The target is a septum formation inhibitor MinC C-terminal domain-containing protein from Alphaproteobacteria.

Target sequence: MPGAAPHVEPHAHADANTLLIDQPVRSGQSVVFERGDITILGSVASGAEVMAGGSVHVYGTLRGRAIAGLAGNANARIFCSKLQAELLSIDGVYQTADDMPARILGKPVQAWLENDQMKISVLE

Starting antibody Fv, with VH and VL each numbered sequentially: VH: QVQLVQSGSEVKKPGASVKVSCKASGYDFTGTRVSWVRQAPGQGLEWMGWIKFRSGRKKYGNNLQGRVTVTTDTSTATAYMEVRSLTSDDTAVYYCARLPFPGLEDAREVWGQGTLVTVSS VL: DVVMTQSPLSLPVTLGQPASISCRSSQSLAESFMRYFINWFQQRPGQSPRRLIYKVSKRDSGVPDRFSGSGSGTTFTLKISRVEAEDVGIYYCMQELQQKVTFGQGTKVEIK

This is the structural model for those sequences.
Amino acid sequence: MPGAAPHVEPHAHADANTLLIDQPVRSGQSVVFERGDITILGSVASGAEVMAGGSVHVYGTLRGRAIAGLAGNANARIFCSKLQAELLSIDGVYQTADDMPARILGKPVQAWLENDQMKISVLE
Amino acid sequence: QVQLVQSGSEVKKPGASVKVSCKASGYDFTGTRVSWVRQAPGQGLEWMGWIKFRSGRKKYGNNLQGRVTVTTDTSTATAYMEVRSLTSDDTAVYYCARLPFPGLEDAREVWGQGTLVTVSS
Amino acid sequence: DVVMTQSPLSLPVTLGQPASISCRSSQSLAESFMRYFINWFQQRPGQSPRRLIYKVSKRDSGVPDRFSGSGSGTTFTLKISRVEAEDVGIYYCMQELQQKVTFGQGTKVEIK
């Protein structure tokens, strides 16, 4: 047998279940990862969108649109450091900015489905 | 590989109830939900509701709320749908379906064979 | 609730000719994620329905390439490029936003 295995699974670090974006998502940009989770190290601008099969993690201000659970995962969550979103969606259940109570705006939050309704709570 | 097998046809009188069973086979259905859809003769499909197998959580269509109850028995992998206070307008083929979650090709759809319920005096 | 309205409701077609079915939503479904919740179903005579198209335009497994879907906003279209005898049946559009299912009324495709 040859010494090193040829064509080792060299894309293990490109795990199909996780996408890391280490910069802001700017207005007009769309990040889509249907197979798994998306993590954004930065803000998501108004007019930008992030769409994941799994959970969405925004380590920054979420001003645009975050969509989780496109792979049929109703247990997916959306996290952000500062909520100013235009739209949140989990498994096709969505809320727009007009639906979000003022007490959670500007706060670090998580969003999830409970009893098939979106719940949003402050993380601190 | 998931198969949905429904109970047989029924003839009922107005005012009676009917309960249709839908037995699932295969491993993975317990993490999913079963939808119930009916079709009156010569008419289109009408969604009645869905139920999640494991949790028992459910949602009903607006037109049938109050007369329809959906339930599951996870130990027998069976979903049930009951319509009470039947009228002739309830004559239809009733389907159970495991609709795939949206947008993904590999989420397999399965429909039961349908159960004809005839409501007549 | 989103109402889905189909046109035409009856569509007689000559074998080998195209067919086109329209579905209009009562609300704009313009957000890109909403496409994941918009489907077309086929029901052949005497059979259970089956999913034909998902995500507005993607053919499900085993669906011939003569079927195509398109649309956005309030109008969605199913096309059959060349109708074959086995295409006889009723076609439904469907949406499942907010975890509630709404079907269009159905379009009956027949060979004339």
């Amino acid at each position: 047998m040859p010494g090193a295995a040829p064509h080792v699974e060299p894309h293990a670090h490109a795990d199909a279940n996780t996408l890391l974006i280490d910069q802001p998502v700017r207005s007009g940009q769309s990040v889509v990862f249907e197979r798994g989770d998306i993590t954004i190290l930065g803000s998501v601008a108004s007019g930008a969108e992030v769409m994941a099969g799994g959970s969405v993690h925004v380590y920054g201000t979420l001003r645009g649109r975050a969509i989780a659970g496109l792979a049929g995962n109703a247990n997916a969550r959306i996290f952000c450091s500062k909520l100013q979103a235009e739209l949140l969606s989990i498994d096709g259940v969505y809320q727009t900015a007009d639906d979000m109570p003022a007490r959670i705006l500007g706060k670090p939050v998580q969003a999830w489905l409970e009893n098939d309704q979106m719940k949003i709570s402050v993380l601190e | 590989q998931v198969q949905l097998v429904q109970s047989g046809s029924e003839v009922k009188k107005p005012g009676a109830s009917v309960k249709v069973s839908c037995k699932a086979s295969g491993y993975d259905f317990t993490g999913t939900r079963v939808s119930w859809v009916r079709q009156a003769p010569g008419q289109g499909l009408e969604w009645m509701g869905w139920i999640k197998f494991r949790s028992g959580r459910k949602k009903y269509g607006n037109n049938l709320q109050g007369r329809v109850t959906v339930t599951t028995d996870t130990s027998t992998a069976t979903a049930y749908m009951e319509v009470r206070s039947l009228t002739s307008d309830d004559t239809a083929v009733y389907y159970c379906a495991r609709l795939p979650f949206p947008g993904l090709e590999d989420a397999r759809e399965v429909w039961g064979q349908g159960t004809l319920v005839t409501v007549s005096s | 609730d989103v109402v889905m309205t189909q046109s035409p409701l009856s569509l007689p077609v000559t074998l080998g000719q195209p067919a086109s079915i329209s579905c209009r939503s009562s609300q704009s479904l313009a957000e890109s994620f909403m496409r994941y919740f918009i489907n077309w179903f086929q029901q052949r005579p005497g059979q259970s329905p089956r999913r034909l198209i998902y995500k507005v335009s993607k053919r499900d497994s085993g669906v011939p390439d003569r079927f195509s879907g398109s649309g956005s906003g309030t109008t969605f279209t199913l096309k059959i490029s060349r109708v074959e005898a086995e295409d006889v049946g009723i076609y439904y559009c469907m949406q499942e936003l907010q975890q509630k299912v709404t079907f269009g009324q159905g379009t009956k495709v027949e060979i004339k």

All structures and binding outcomes here are computed predictions, untested by experiment.

## Step 1: VH L104Y + VL F37Y

VH Leu104 rests on target Ala71, and VL Phe37 on target Asp91 and Gly92. In the model, these mutations seem to diminish affinity, so the starting design remains the incumbent. The antibody docks differently: Tyr104 lies on target Ile67, Leu70 and Gly92, while Tyr37 hydrogen-bonds to target Arg65. The larger side chains may not fit the original arrangement.

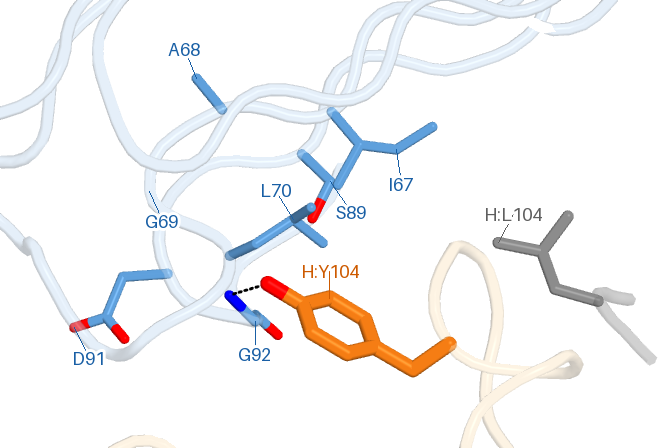
VH L104Y near target Ile67, Leu70 and Gly92, with the old binder laid onto the new pose (old side chain gray, new orange, target blue). Throughout, dashed lines are the polar contacts of just the one model drawn; only those that persist from model to model count as bonds in the text.

## Step 2: VH F101N + VL F37N

VH Phe101 grazes target Ala71, while VL Phe37 covers target Asp91 and Gly92. The variant is predicted to grip far less firmly than the incumbent and is discarded. No reliable pose emerges, perhaps because small polar amides cannot replace two aromatic rings.

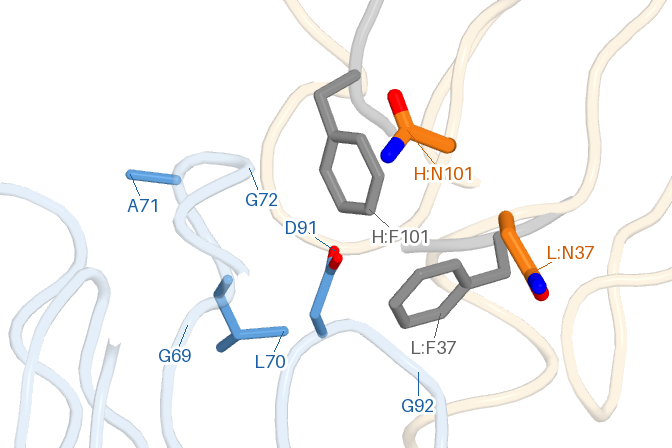
VH F101N + VL F37N laid onto the earlier pose, near target Ala71, Asp91 and Gly92.

## Step 3: VL F37V + L97F

Both positions face target Gly92: VL Phe37 lies against it, and VL Leu97 brushes it and target Tyr94. Much predicted affinity is lost, and the incumbent stays. The model cannot place this variant with confidence. Valine is hydrophobic but may lack the ring's reach, or Phe97 may crowd the site.

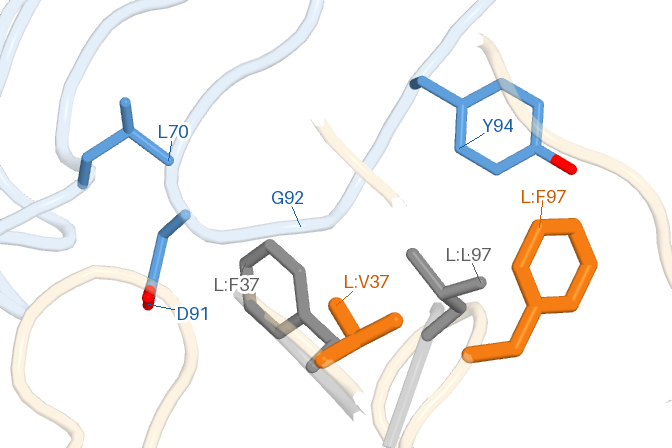
VL F37V + L97F laid onto the earlier pose, near target Gly92 and Tyr94.

## Step 4: VL F33I + F37Y

VL Phe33, in CDR-L1, covers target strand residues Ile67, Leu87, Ser89 and Tyr94, and VL Phe37 meets target Asp91 and Gly92. Predicted affinity falls sharply, leaving the incumbent in place. In a different pose, Ile33 meets target Arg65, Glu86 and Thr96, and Tyr37 again bonds to Arg65. The largely hydrophobic patch may need a flat ring, though F37Y, shared with step 1, could also drive the move.

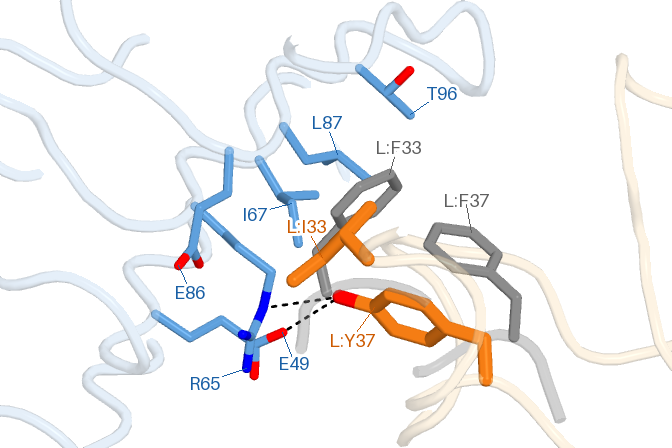
VL F33I + F37Y near target Arg65, Glu86 and Thr96, with the old binder laid onto the new pose.

## Step 5: VL M34L + Q99N

VL Met34 touches target Tyr94. VL Gln99, in CDR-L3, hydrogen-bonds to target Asp91 and rests against Val93 and Asp116. The pair seems to enhance modelled affinity and is carried into a new incumbent.

Leu34 makes no lasting contact, while Asn99 bonds to the backbone of target Asp116. VL Gln27 now hydrogen-bonds to target Tyr94, and VL Leu29 packs against it. These gains may outweigh the loss of VL Glu31's salt bridge to target Arg65, though neither mutation can be credited alone.

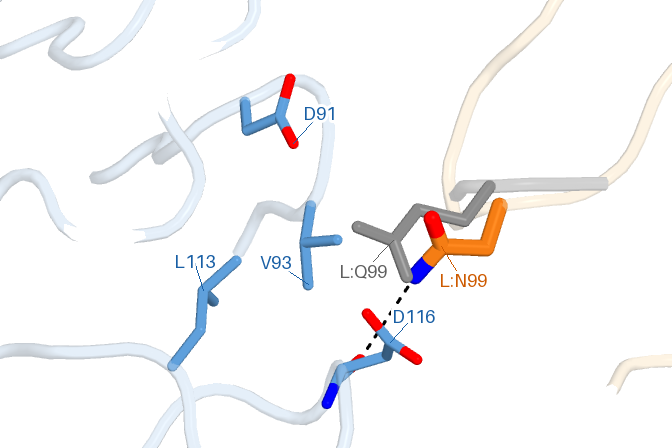
VL Q99N beside target Asp91, Val93 and Asp116.

## Step 6: VH F101N + VL Y36N

VH Phe101 now rests on target Asp91. VL Tyr36 hydrogen-bonds to target Glu34 and lies across Met51 and Leu70. The resulting binder is expected to grip much less firmly and is dropped. The pose changes, with Asn36 out of steady contact and Asn101 only skimming target Gly92. Asparagine probably cannot match tyrosine's combination of broad ring and distant hydroxyl.

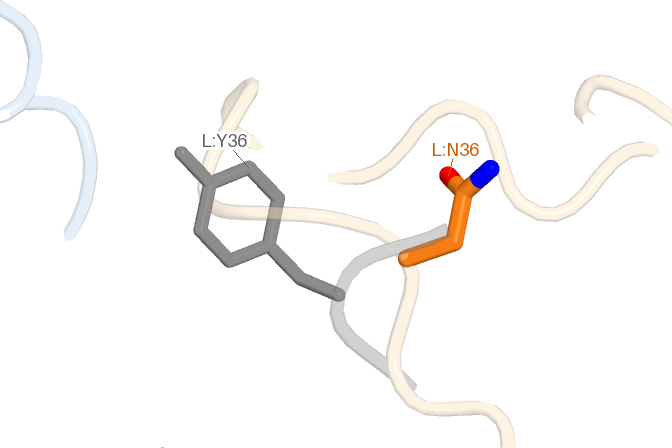
VL Y36N, with the old binder laid onto the new pose and no target residue close enough to draw.

## Step 7: VL Q98M + N99V

VL Gln98 hydrogen-bonds to the backbone of target Tyr94 and pairs main chain to main chain with Gly92. VL Asn99 bonds to the backbone of target Asp116. A great deal of computed affinity is lost, so the incumbent stands.

Met98 keeps the Gly92 pairing, but the other two bonds vanish, and VH Lys59 replaces VH Lys52 as the salt-bridge partner of target Asp116. Exposed backbone probably favors amides over side chains that offer only packing.

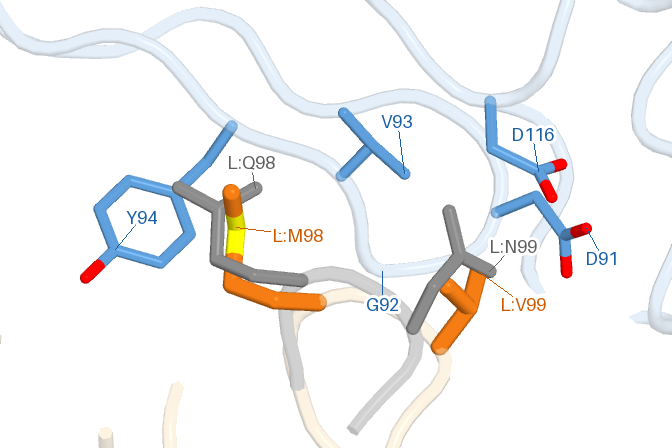
VL Q98M + N99V beside target Gly92, Val93, Tyr94 and Asp116.

## Step 8: VL F33Y + Y36E

VL Phe33 occupies the target patch around Ile67 and Leu87, and VL Tyr36 bonds to target Glu34. Expected affinity falls steeply, and the variant is set aside. Its pose is unresolved. Glu36 would plausibly repel target Glu34, and the hydroxyl of Tyr33 may be awkward to bury.

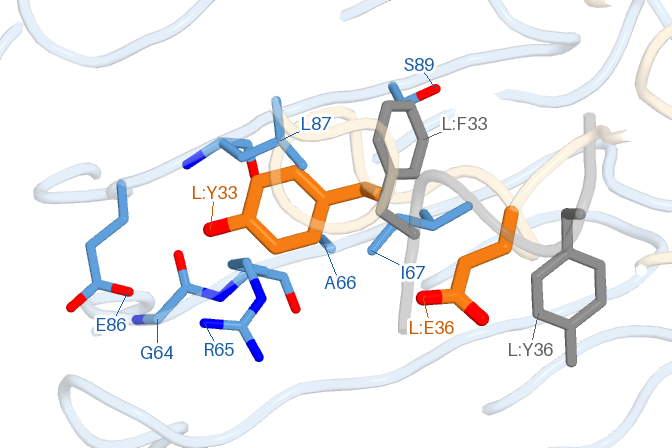
VL F33Y + Y36E laid onto the earlier pose, near target Arg65, Ile67, Leu87 and Ser89.

## Step 9: VH F101Y + P102S

In CDR-H3, VH Phe101 lies against target Asp91, and VH Pro102 just reaches target Leu70. These mutations seem to enhance predicted affinity, and both join the incumbent. Tyr101 packs against target Gly72 and Asp91 and hydrogen-bonds to the latter, while Ser102 bonds to the backbone of Leu70. Adding hydrogen-bond donors while retaining the ring likely suits this surface.

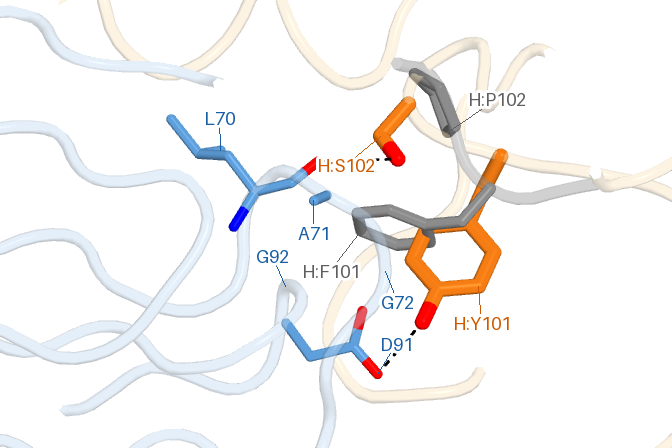
VH F101Y + P102S beside target Leu70, Gly72 and Asp91.

## Step 10: VL E31N + V101I

Neither VL Glu31 nor VL Val101 holds a steady contact in the incumbent. The variant's modelled grip is far weaker, and it is not kept. The pose shifts, leaving Asn31 faintly touching target Arg65, Glu86 and Leu87. VH Lys52 switches from target Asp116 to Asp91, and VH Tyr101 loses its bond to Asp91. The effect is presumably indirect, through loop shape or overall charge.

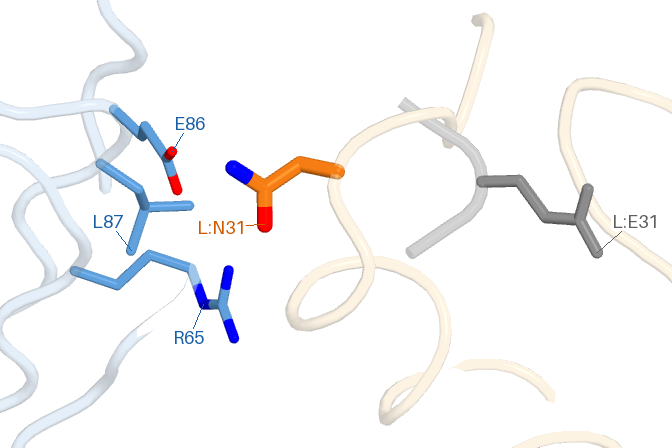
VL E31N near target Arg65, Glu86 and Leu87, with the old binder laid onto the new pose.

## Step 11: VH R54D + L104S

VH Arg54, in CDR-H2, has no persistent target partner, while VH Leu104 touches target Ala71 and Gly72. Predicted affinity is gained, and this variant becomes the incumbent. Neither new residue engages the target steadily, and VH Tyr101 stops packing on target Asp91, so the contacts do not explain the gain.

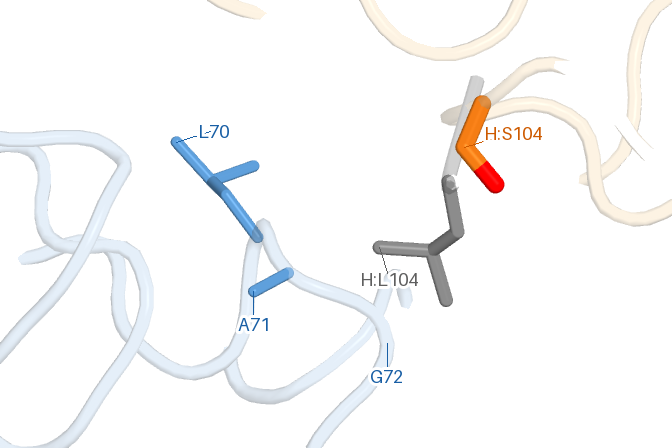
VH L104S near target Leu70, Ala71 and Gly72.

## Step 12: VL S32Q + K55E

VL Ser32 hydrogen-bonds to target Glu49, and VL Lys55, in CDR-L2, forms a salt bridge with target Glu34. Computed affinity falls a long way, and the incumbent is retained. In a new pose, Gln32 has no stable partner and Glu55 sits near the like-charged target Glu49. Reversing a charge beside two acids is a likely cause, though the longer Gln32 may contribute.

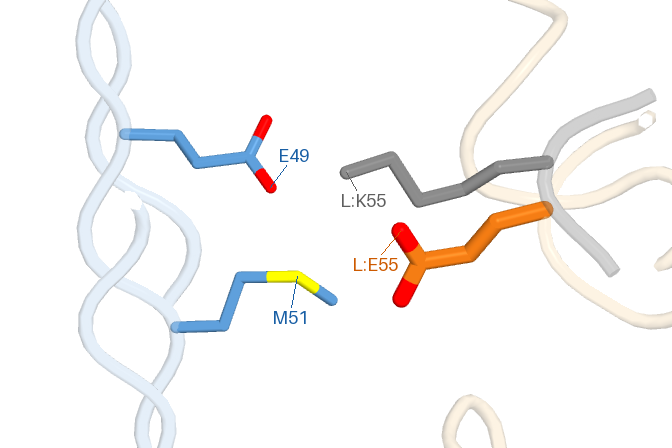
VL K55E near target Glu49 and Met51, with the old binder laid onto the new pose.

## Step 13: VH E109D + VL Y36R

VH Glu109 makes no regular contact, whereas VL Tyr36 spans target Glu34, Met51 and Leu70. The pair seems to diminish predicted affinity greatly and is rejected. Asp109 stays unengaged, and Arg36 touches only Met51, forming no salt bridge with Glu34. VH Lys52 also loses its bridge to target Asp116. As in steps 6 and 8, the site appears to favor tyrosine's shape and hydroxyl, for which charge is a poor substitute.

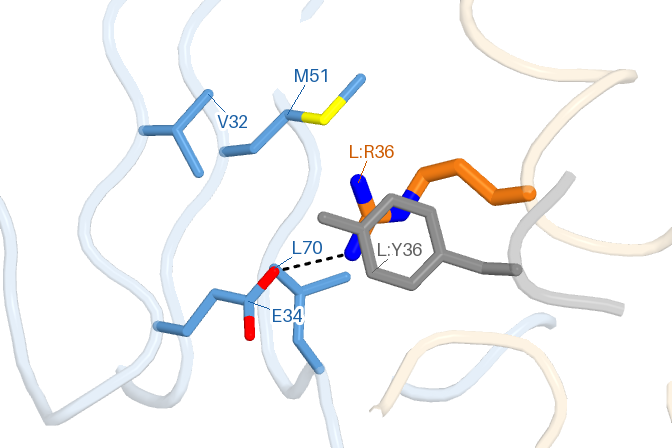
VL Y36R beside target Val32, Glu34, Met51 and Leu70.

## Step 14: VL Q27A + Q98W

VL Gln27 and Gln98 both hydrogen-bond to target Tyr94, the latter through the tyrosine's backbone. The variant is predicted to hold the target far less firmly, so the incumbent continues. No dependable pose is found. Alanine's methyl cannot hydrogen-bond, and tryptophan may be too bulky so close to the target's main chain.

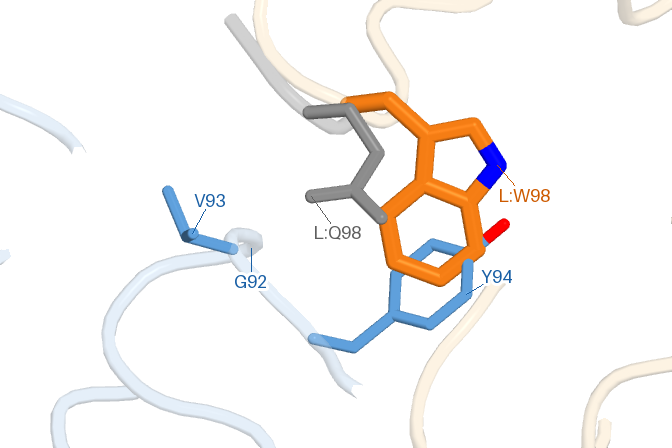
VL Q98W laid onto the earlier pose, beside target Gly92, Val93 and Tyr94.

## Step 15: VL Q98N + V101I

VL Gln98 bonds to the backbone at target Gly92 and Tyr94, while VL Val101 has no steady partner. Modelled affinity falls, and the incumbent is unchanged. Asn98 preserves glutamine's contacts and Ile101 adds none, so the contacts leave the decline unexplained. The shorter amide may bond less well, or V101I, also present in step 10, may carry a cost.

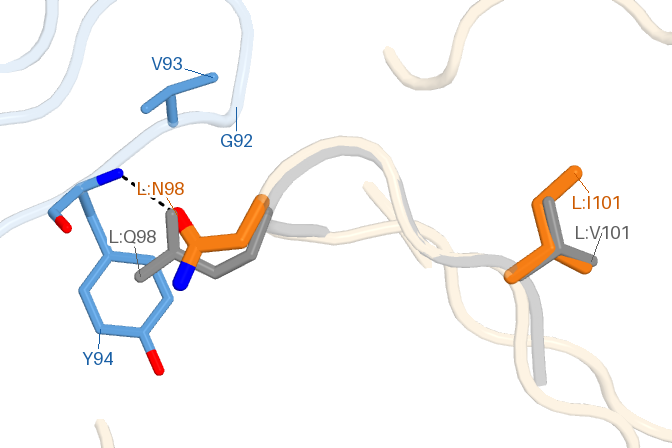
VL Q98N + V101I, with target Gly92, Val93 and Tyr94.

## The resulting design

The best design is the incumbent from step 11, carrying VH R54D + F101Y + P102S + L104S and VL M34L + Q99N. It is predicted to bind far better than the starting antibody, with a confidently modelled interface.

Final sequence: VH: QVQLVQSGSEVKKPGASVKVSCKASGYDFTGTRVSWVRQAPGQGLEWMGWIKFDSGRKKYGNNLQGRVTVTTDTSTATAYMEVRSLTSDDTAVYYCARLPYSGSEDAREVWGQGTLVTVSS VL: DVVMTQSPLSLPVTLGQPASISCRSSQSLAESFLRYFINWFQQRPGQSPRRLIYKVSKRDSGVPDRFSGSGSGTTFTLKISRVEAEDVGIYYCMQELQNKVTFGQGTKVEIK

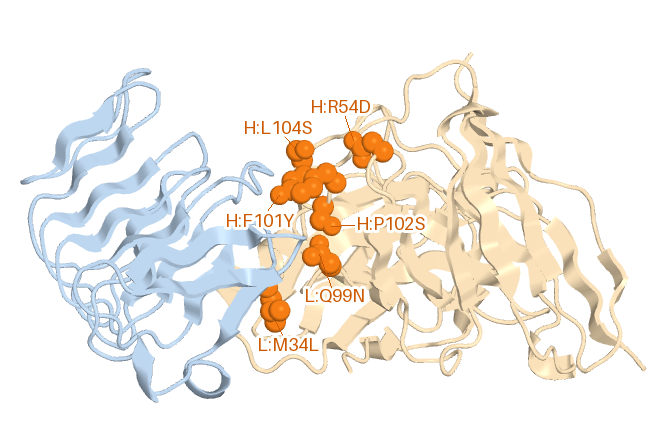
The final complex, with the target pale blue, the binder pale orange and side chains that differ from the start as orange spheres.

## What the target favors

Because every step changes two residues, preferences at single positions are inferences. The predictions favor an interface carried mainly by VL aromatics: Phe33 on target Ile67, Leu87, Ser89 and Tyr94; Tyr36 across target Glu34, Met51 and Leu70; and Phe37 on target Gly92. Amides suit the exposed target backbone, with VL Gln98 at Gly92 and Tyr94 and VL Asn99 at Asp116. VL Gln27, Leu29 and Leu97 further surround target Tyr94.

The target's acids favor donors and positive charges: VL Ser32 for Glu49, VL Lys55 for Glu34, and VH Lys52 and Arg57 for Asp116. CDR-H3 accepts Tyr101, Ser102 and Ser104, although none is among the final model's main contacts.

The predictions argue against replacing the three VL aromatics, even by swapping phenylalanine for tyrosine, against acids facing target Glu34 or Glu49, and against hydrophobic or bulky substitutes for the CDR-L3 amides.